Researcher: The target is a bacterial helix-turn-helix domain protein.

Target sequence: MIQLDIVFGAPVRYIQSMAEEIKRLFTVNEACTYLSISRMSLYRMMERKEIAPVKIGNRTLFDKRDLDEFIEKAKK

Starting minibinder: SDEEGIRAINFFADEADNGEVLTEGDLSDFADGIIEAGFSKKVIKKLARFAKKHGIADILISILKRKAKTDPKAKEMLKRFLKALSQ

Predicted starting complex, target first:
Amino acid sequence: MIQLDIVFGAPVRYIQSMAEEIKRLFTVNEACTYLSISRMSLYRMMERKEIAPVKIGNRTLFDKRDLDEFIEKAKK
Amino acid sequence: SDEEGIRAINFFADEADNGEVLTEGDLSDFADGIIEAGFSKKVIKKLARFAKKHGIADILISILKRKAKTDPKAKEMLKRFLKALSQ
Repeated sequence: MIQLDIVFGAPVRYIQSMAEEIKRLFTVNEACTYLSISRMSLYRMMERKEIAPVKIGNRTLFDKRDLDEFIEKAKK
Repeated sequence: SDEEGIRAINFFADEADNGEVLTEGDLSDFADGIIEAGFSKKVIKKLARFAKKHGIADILISILKRKAKTDPKAKEMLKRFLKALSQ
């Protein structure tokens, strides 16, 4: 559906979908920066299963939605 | 436990293998994690291999020397780490 839209000047839905997918996966360093925590703190969160990593090959990545969910839980 | 220490070393080794720069702060927090988890000969041997591979032995020694001033576990870890580096 979105693929049928005009590329330049395309509806926000198409551009929004692509932009969200481009920044969906964060590296460990990016996740640490995003959450303002150390690498060791992020590692401990993984070990306690407070956040699940996404493994692609040898890389450890994090879904932005999971990071945002963690932030929302920490507010409460 | 040895498993906790090994997993922590593996996590940081993977980051370094992927080209991430580990800061002195990262390594200081990491050292605290190993002290907390406990460090058998197996853990220290793996730590020494990690440190040699990534050229961070001197930084870790400096960190452990500082911690050893107030923490007997850091002093023992430093002693064992230096021995492992010499092998």

Modeller: All structures and binding effects here are predictions, not measurements, and may be mistaken.

Researcher: The first round makes R7→L in binder helix 1 and E20→V in the following loop. The old residues form salt bridges with target E47 and R39, respectively.

Modeller: The variant is a far poorer predicted binder, with no reliable placement on the target. Neither hydrophobic side chain can pair with a charge, which may explain it.

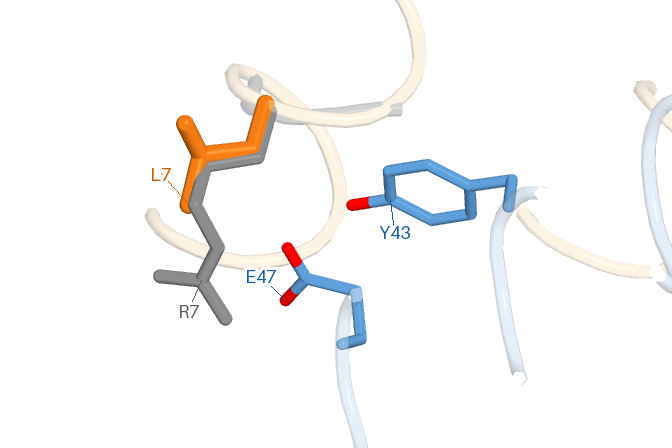
R7→L overlaid on the earlier pose near target Y43 and E47, with the old side chain gray, the new one orange and target residues blue. Here and below, any dashes link polar atoms that lie close in one sampled model; the text follows the consensus of the predictions, so the two can differ.

Researcher: What about R7→H, A8→L and G33→M? R7 pairs with target E47, A8 rests on Y43 and hydrogen-bonds to it through the backbone, and G33 in helix 2 grazes M40 and R44.

Modeller: The predicted effect is neutral. H7 hydrogen-bonds to target Y43 and E47, L8 keeps alanine's contacts, and M33 lies against M40, Y43 and R44. These may offset the missing salt bridge, but the running best stays.

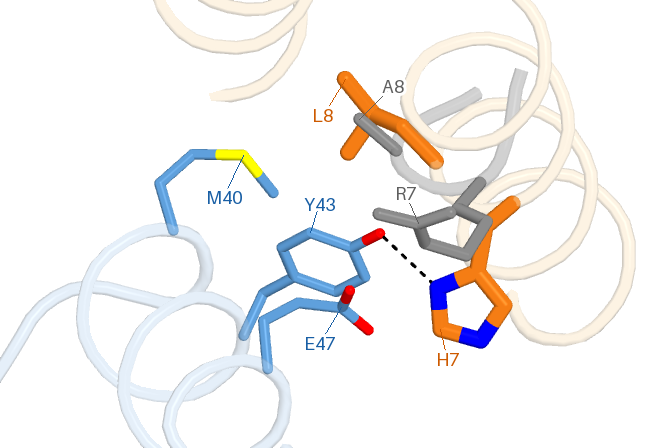
R7→H and A8→L with target M40, Y43 and E47.

Researcher: Next are F11→W, N18→S and D26→E. In helix 1, F11 nestles against target V28, Y43 and M46, and N18 brushes N58 and R59. D26 in helix 2 forms a salt bridge with R39.

Modeller: This is computed to be unfavorable, and the pose is uncertain. Tryptophan may be too bulky, or glutamate too long, but their effects cannot be separated.

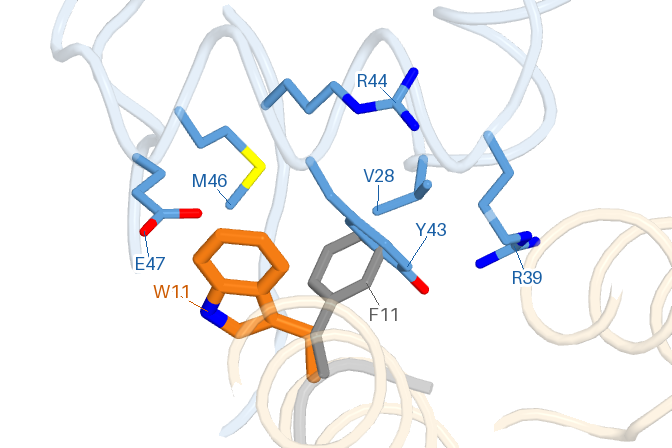
F11→W with target V28, R39, Y43, R44, M46 and E47.

Researcher: And E4→Q, F11→V and D29→A? E4 in helix 1 skims target Y43, F11 covers the hydrophobic patch, and D29 in helix 2 touches M40.

Modeller: The predicted effect is strongly negative, and no dependable complex emerges. Valine may be too small to cover the patch, though the other replacements could contribute.

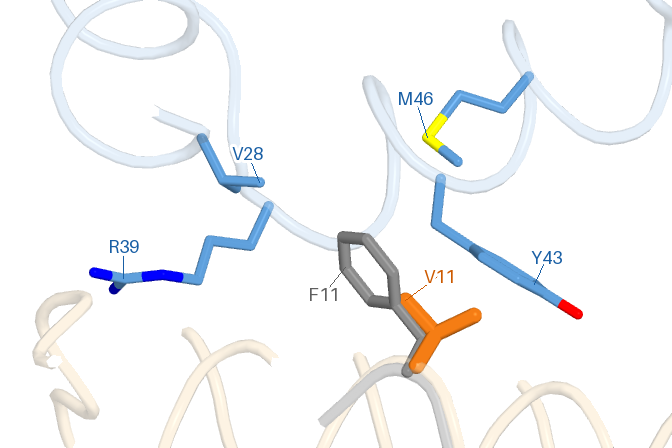
F11→V overlaid on the earlier pose, with target V28, R39, Y43 and M46.

Researcher: What does D29→E do alone? The aspartate sits against target M40.

Modeller: It gives a far better predicted binder and becomes the running best. E29 keeps the M40 contact and adds a hydrogen bond to target S38. The extra methylene probably brings the carboxylate within reach of the serine.

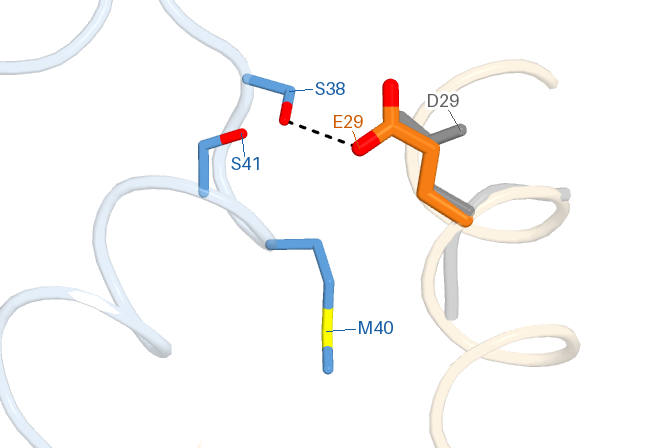
D29→E with target S38, M40 and S41.

Researcher: On that design, consider R7→G and F11→L, at the residues facing target E47 and the V28, Y43 and M46 patch.

Modeller: The pair is computed to be highly unfavorable, leaving the binding position unresolved. Glycine forfeits the salt bridge and can loosen a helix, while leucine lacks the flat aromatic face. Either could matter.

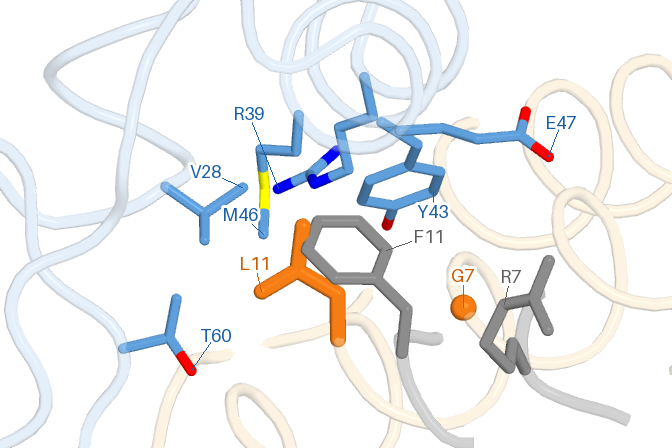
R7→G and F11→L with target V28, R39, Y43, M46, E47 and T60.

Researcher: How about E15→D in helix 1, where glutamate leans on target V28?

Modeller: That is a much poorer predicted binder. Yet D15 still touches V28 and forms a salt bridge with target R39, so the contacts do not explain the drop.

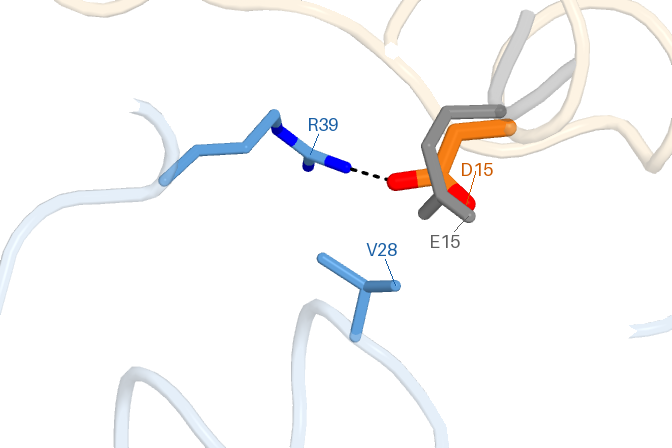
E15→D with target V28 and R39.

Researcher: And F11→D alone, replacing the ring against target V28, Y43 and M46?

Modeller: The predicted effect is sharply negative, with no trustworthy pose. This isolates position 11, and suggests that a small, charged side chain cannot substitute for a ring on that largely nonpolar surface.

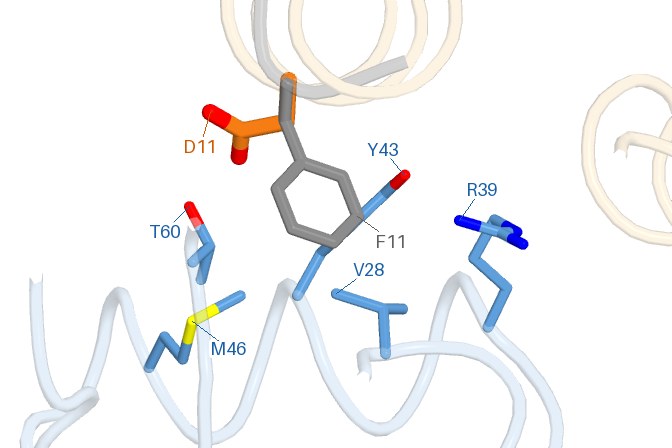
F11→D with target V28, R39, Y43, M46 and T60.

Researcher: F30 in helix 2 only grazes target M40. What happens with F30→L?

Modeller: Predicted binding is essentially unchanged, so the running best stands. L30 also just brushes M40, while binder F11 gains contact with target R39. Such a marginal contact apparently needs no ring.

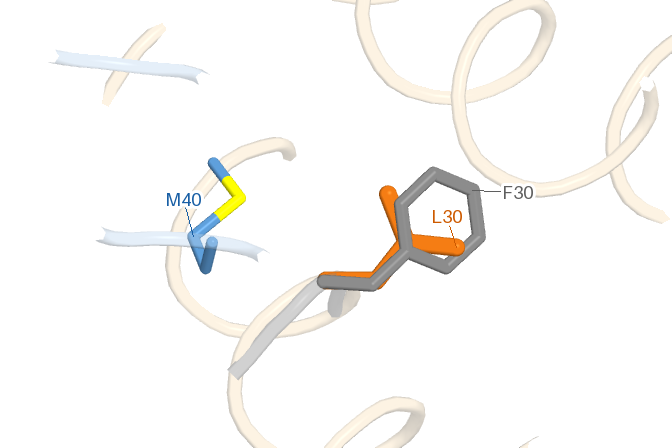
F30→L with target M40.

Researcher: The next round combines F12→L, A37→M and I44→L. F12 in helix 1 lies against target R39 and M40. Binder A37 in helix 2 and I44 in helix 3 have no lasting target contact.

Modeller: The combination is computed to be favorable and is carried forward. L12 keeps only M40, and M37 and L44 make no consistent contact. Binder F11 gains target R39, F30 settles onto M40, and E29 pairs with R44, while binder E20 and E36 lose their salt bridges. The smaller leucine may let the helices reseat, but no single replacement can be credited.

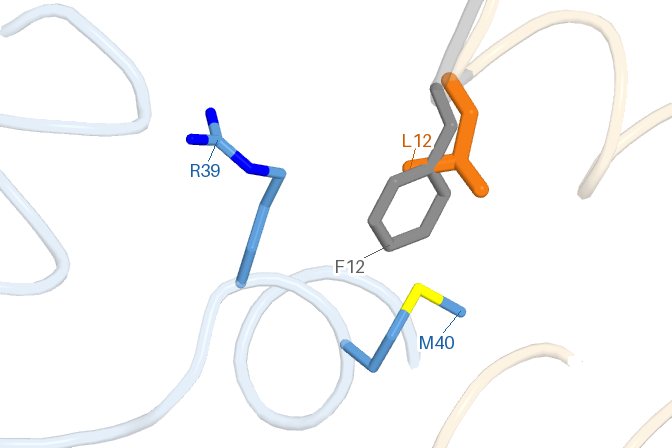
F12→L with target R39 and M40.

Researcher: What if that leucine, now against target M40, changes again with L12→R?

Modeller: The result is a far poorer predicted binder without a well-defined pose. Arginine puts a positive charge where hydrophobic side chains have fitted, and target R39 nearby may repel it.

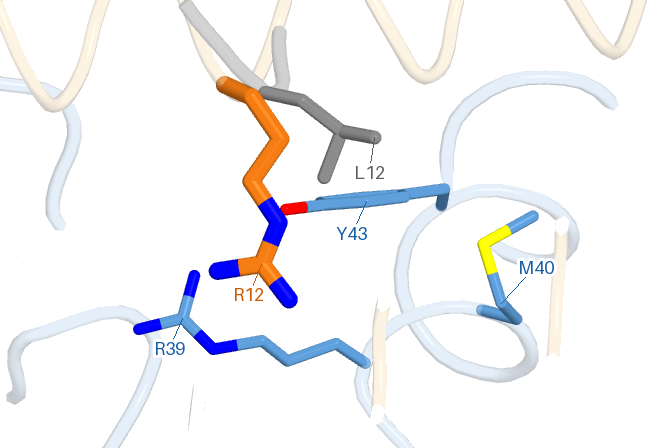
L12→R with target R39, M40 and Y43.

Researcher: Now E4→R, E15→P and E29→P. E4 skims target Y43, E15 touches V28 and now pairs with R39, and E29 engages S38, M40 and R44.

Modeller: They are computed to be very unfavorable, and the docking is uncertain. Proline lacks the backbone amide hydrogen that a helix uses, so both contacting helices may distort as well as losing their polar contacts.

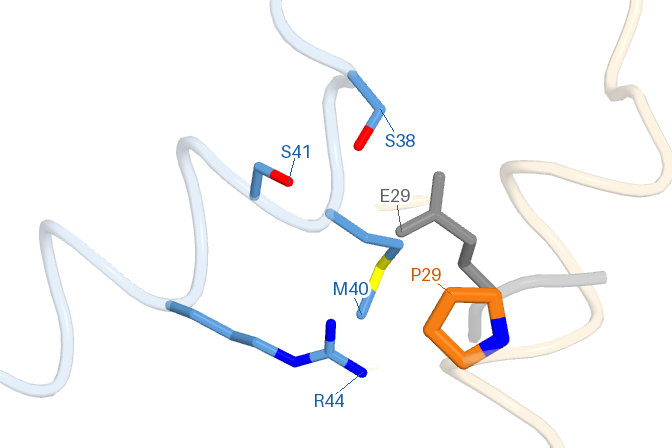
E29→P with target S38, M40, S41 and R44.

Researcher: What about D14→L and D26→Q? D14 in helix 1 lightly touches target N58, and D26 holds its salt bridge with R39.

Modeller: The predicted effect is heavily negative, with no credible placement. Glutamine cannot balance the arginine's charge, a plausible cause, though L14 may share the blame.

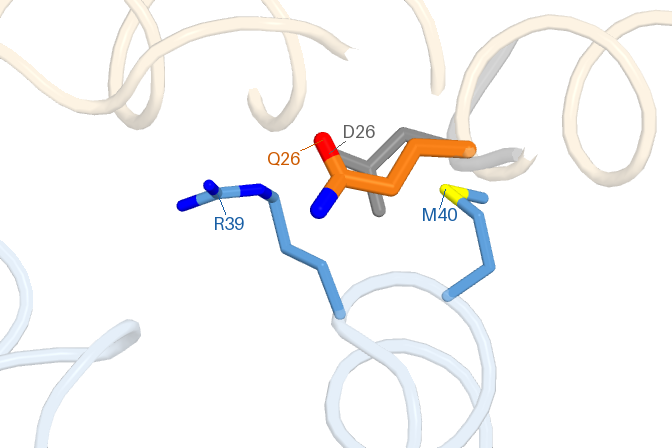
D26→Q overlaid on the earlier pose, with target R39 and M40.

Researcher: Take D17→A, L22→K and D26→G. D17 in helix 1 brushes target N58, while loop residue L22 and D26 both lie against R39.

Modeller: This yields a much poorer predicted binder whose pose is unsettled. Removing an acid and adding lysine beside target R39 probably makes its surroundings less welcoming to a positive charge.

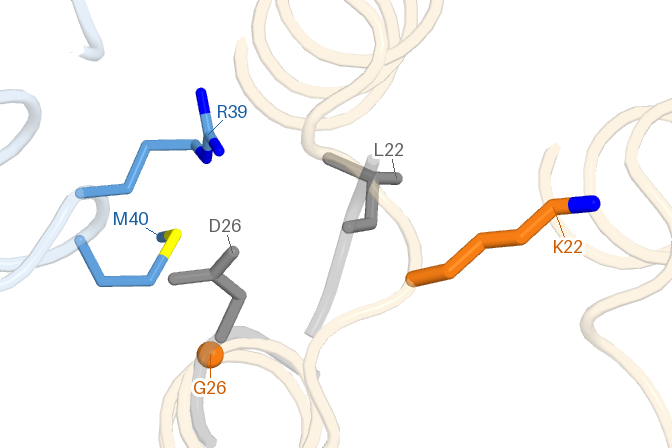
L22→K and D26→G overlaid on the earlier pose, with target R39 and M40.

Researcher: And D14→G with E20→D? D14 grazes target N58, and E20 now only skims N29 and R39.

Modeller: The pair is computed to be strongly unfavorable, with no reliable complex. Such faint contacts explain little, although glycine could destabilize helix 1.

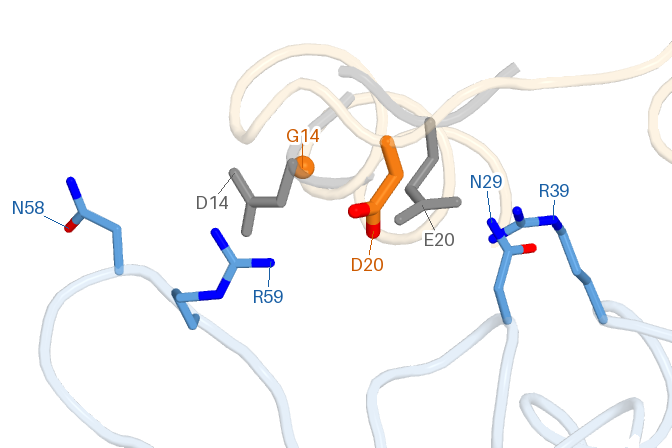
D14→G and E20→D with target N29, R39, N58 and R59.

Researcher: Next come E20→R, V21→Y and D26→Y. E20 is at the fringe of target N29 and R39, the loop backbone at V21 hydrogen-bonds to R39, and D26 pairs with it.

Modeller: The predicted effect is large and negative, and the pose is doubtful. Trading acids for an arginine and a bulky ring likely disturbs the site around target R39.

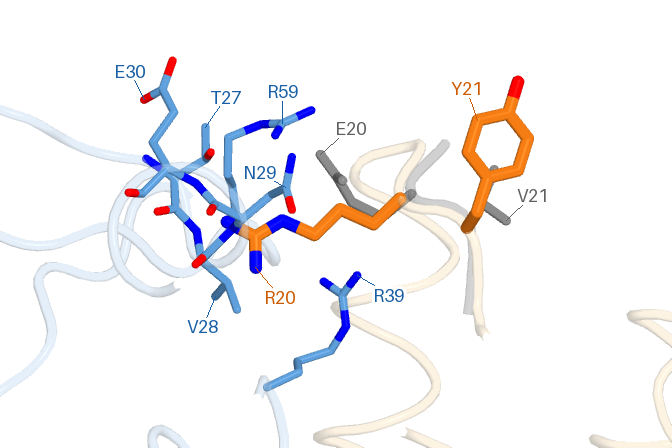
E20→R and V21→Y overlaid on the earlier pose, with target T27, V28, N29, E30, R39 and R59.

Researcher: How do E15→N and M77→L fare? E15 touches target V28 and pairs with R39, while M77 in binder helix 5 has no regular target contact.

Modeller: They make a better predicted binder, the new running best. N15 keeps V28 and hydrogen-bonds to R39, and L77 still makes no steady contact. Binder L12 shifts from target M40 to R39, E20 meets V28 and bonds to its backbone, and E29 loses its R44 salt bridge. Given the aspartate result, a neutral amide may suit position 15 better than an acid, but L77 could also contribute.

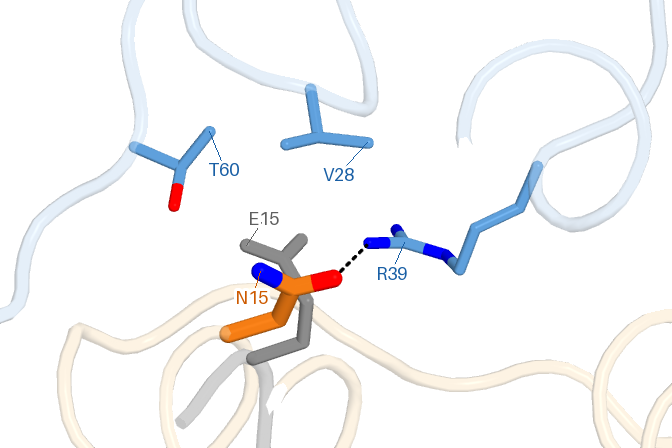
E15→N with target V28, R39 and T60.

Researcher: What about L12→V and D14→S? L12 now rests on target R39, and D14 on N58.

Modeller: That is computed to be markedly unfavorable. V12 has no sustained target contact, and although S14 hydrogen-bonds to the backbone of target N58, binder N18 loses its bond to that residue. Valine may be too short, and it also favors helices less than leucine does.

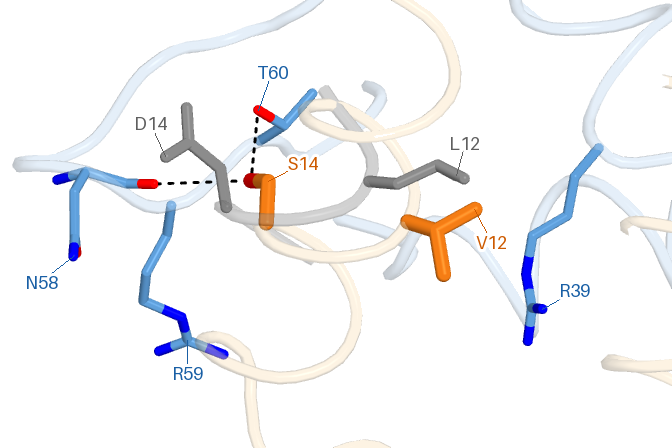
L12→V and D14→S with target R39, N58, R59 and T60.

Researcher: Which design comes out best overall?

Modeller: The one carrying F12→L, E15→N, D29→E, A37→M, I44→L and M77→L. It is a far better predicted binder than the start, with a confidently modelled interface.

Final sequence: SDEEGIRAINFLADNADNGEVLTEGDLSEFADGIIEMGFSKKVLKKLARFAKKHGIADILISILKRKAKTDPKAKELLKRFLKALSQ

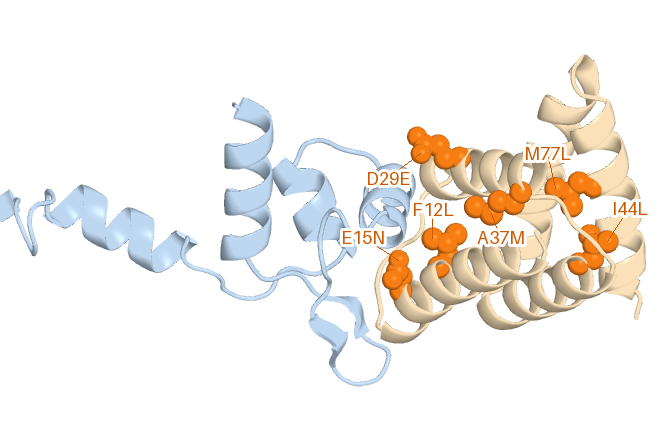
The final complex, with the target pale blue, the binder pale orange and changed side chains as orange spheres.

Researcher: So what does this target want from a binder?

Modeller: The predictions favor phenylalanine at binder position 11, covering target V28, Y43 and M46, with A8 also against Y43 and a polar partner for E47, such as R7. Around target R39 they favor L12, L22, N15 and the acids E20 and D26. The clearest single gain is glutamate at 29, long enough to reach target S38 while touching M40. Binder D14 and N18 meet target N58 at the edge, and position 30 accepts phenylalanine or leucine.

They disfavor aspartate at 11 or 15 and arginine at 12. Less certainly, since these came in combinations, they argue against other replacements of F11, changes to D14 or D26, more positive charge near target R39, and proline or glycine in the contacting helices.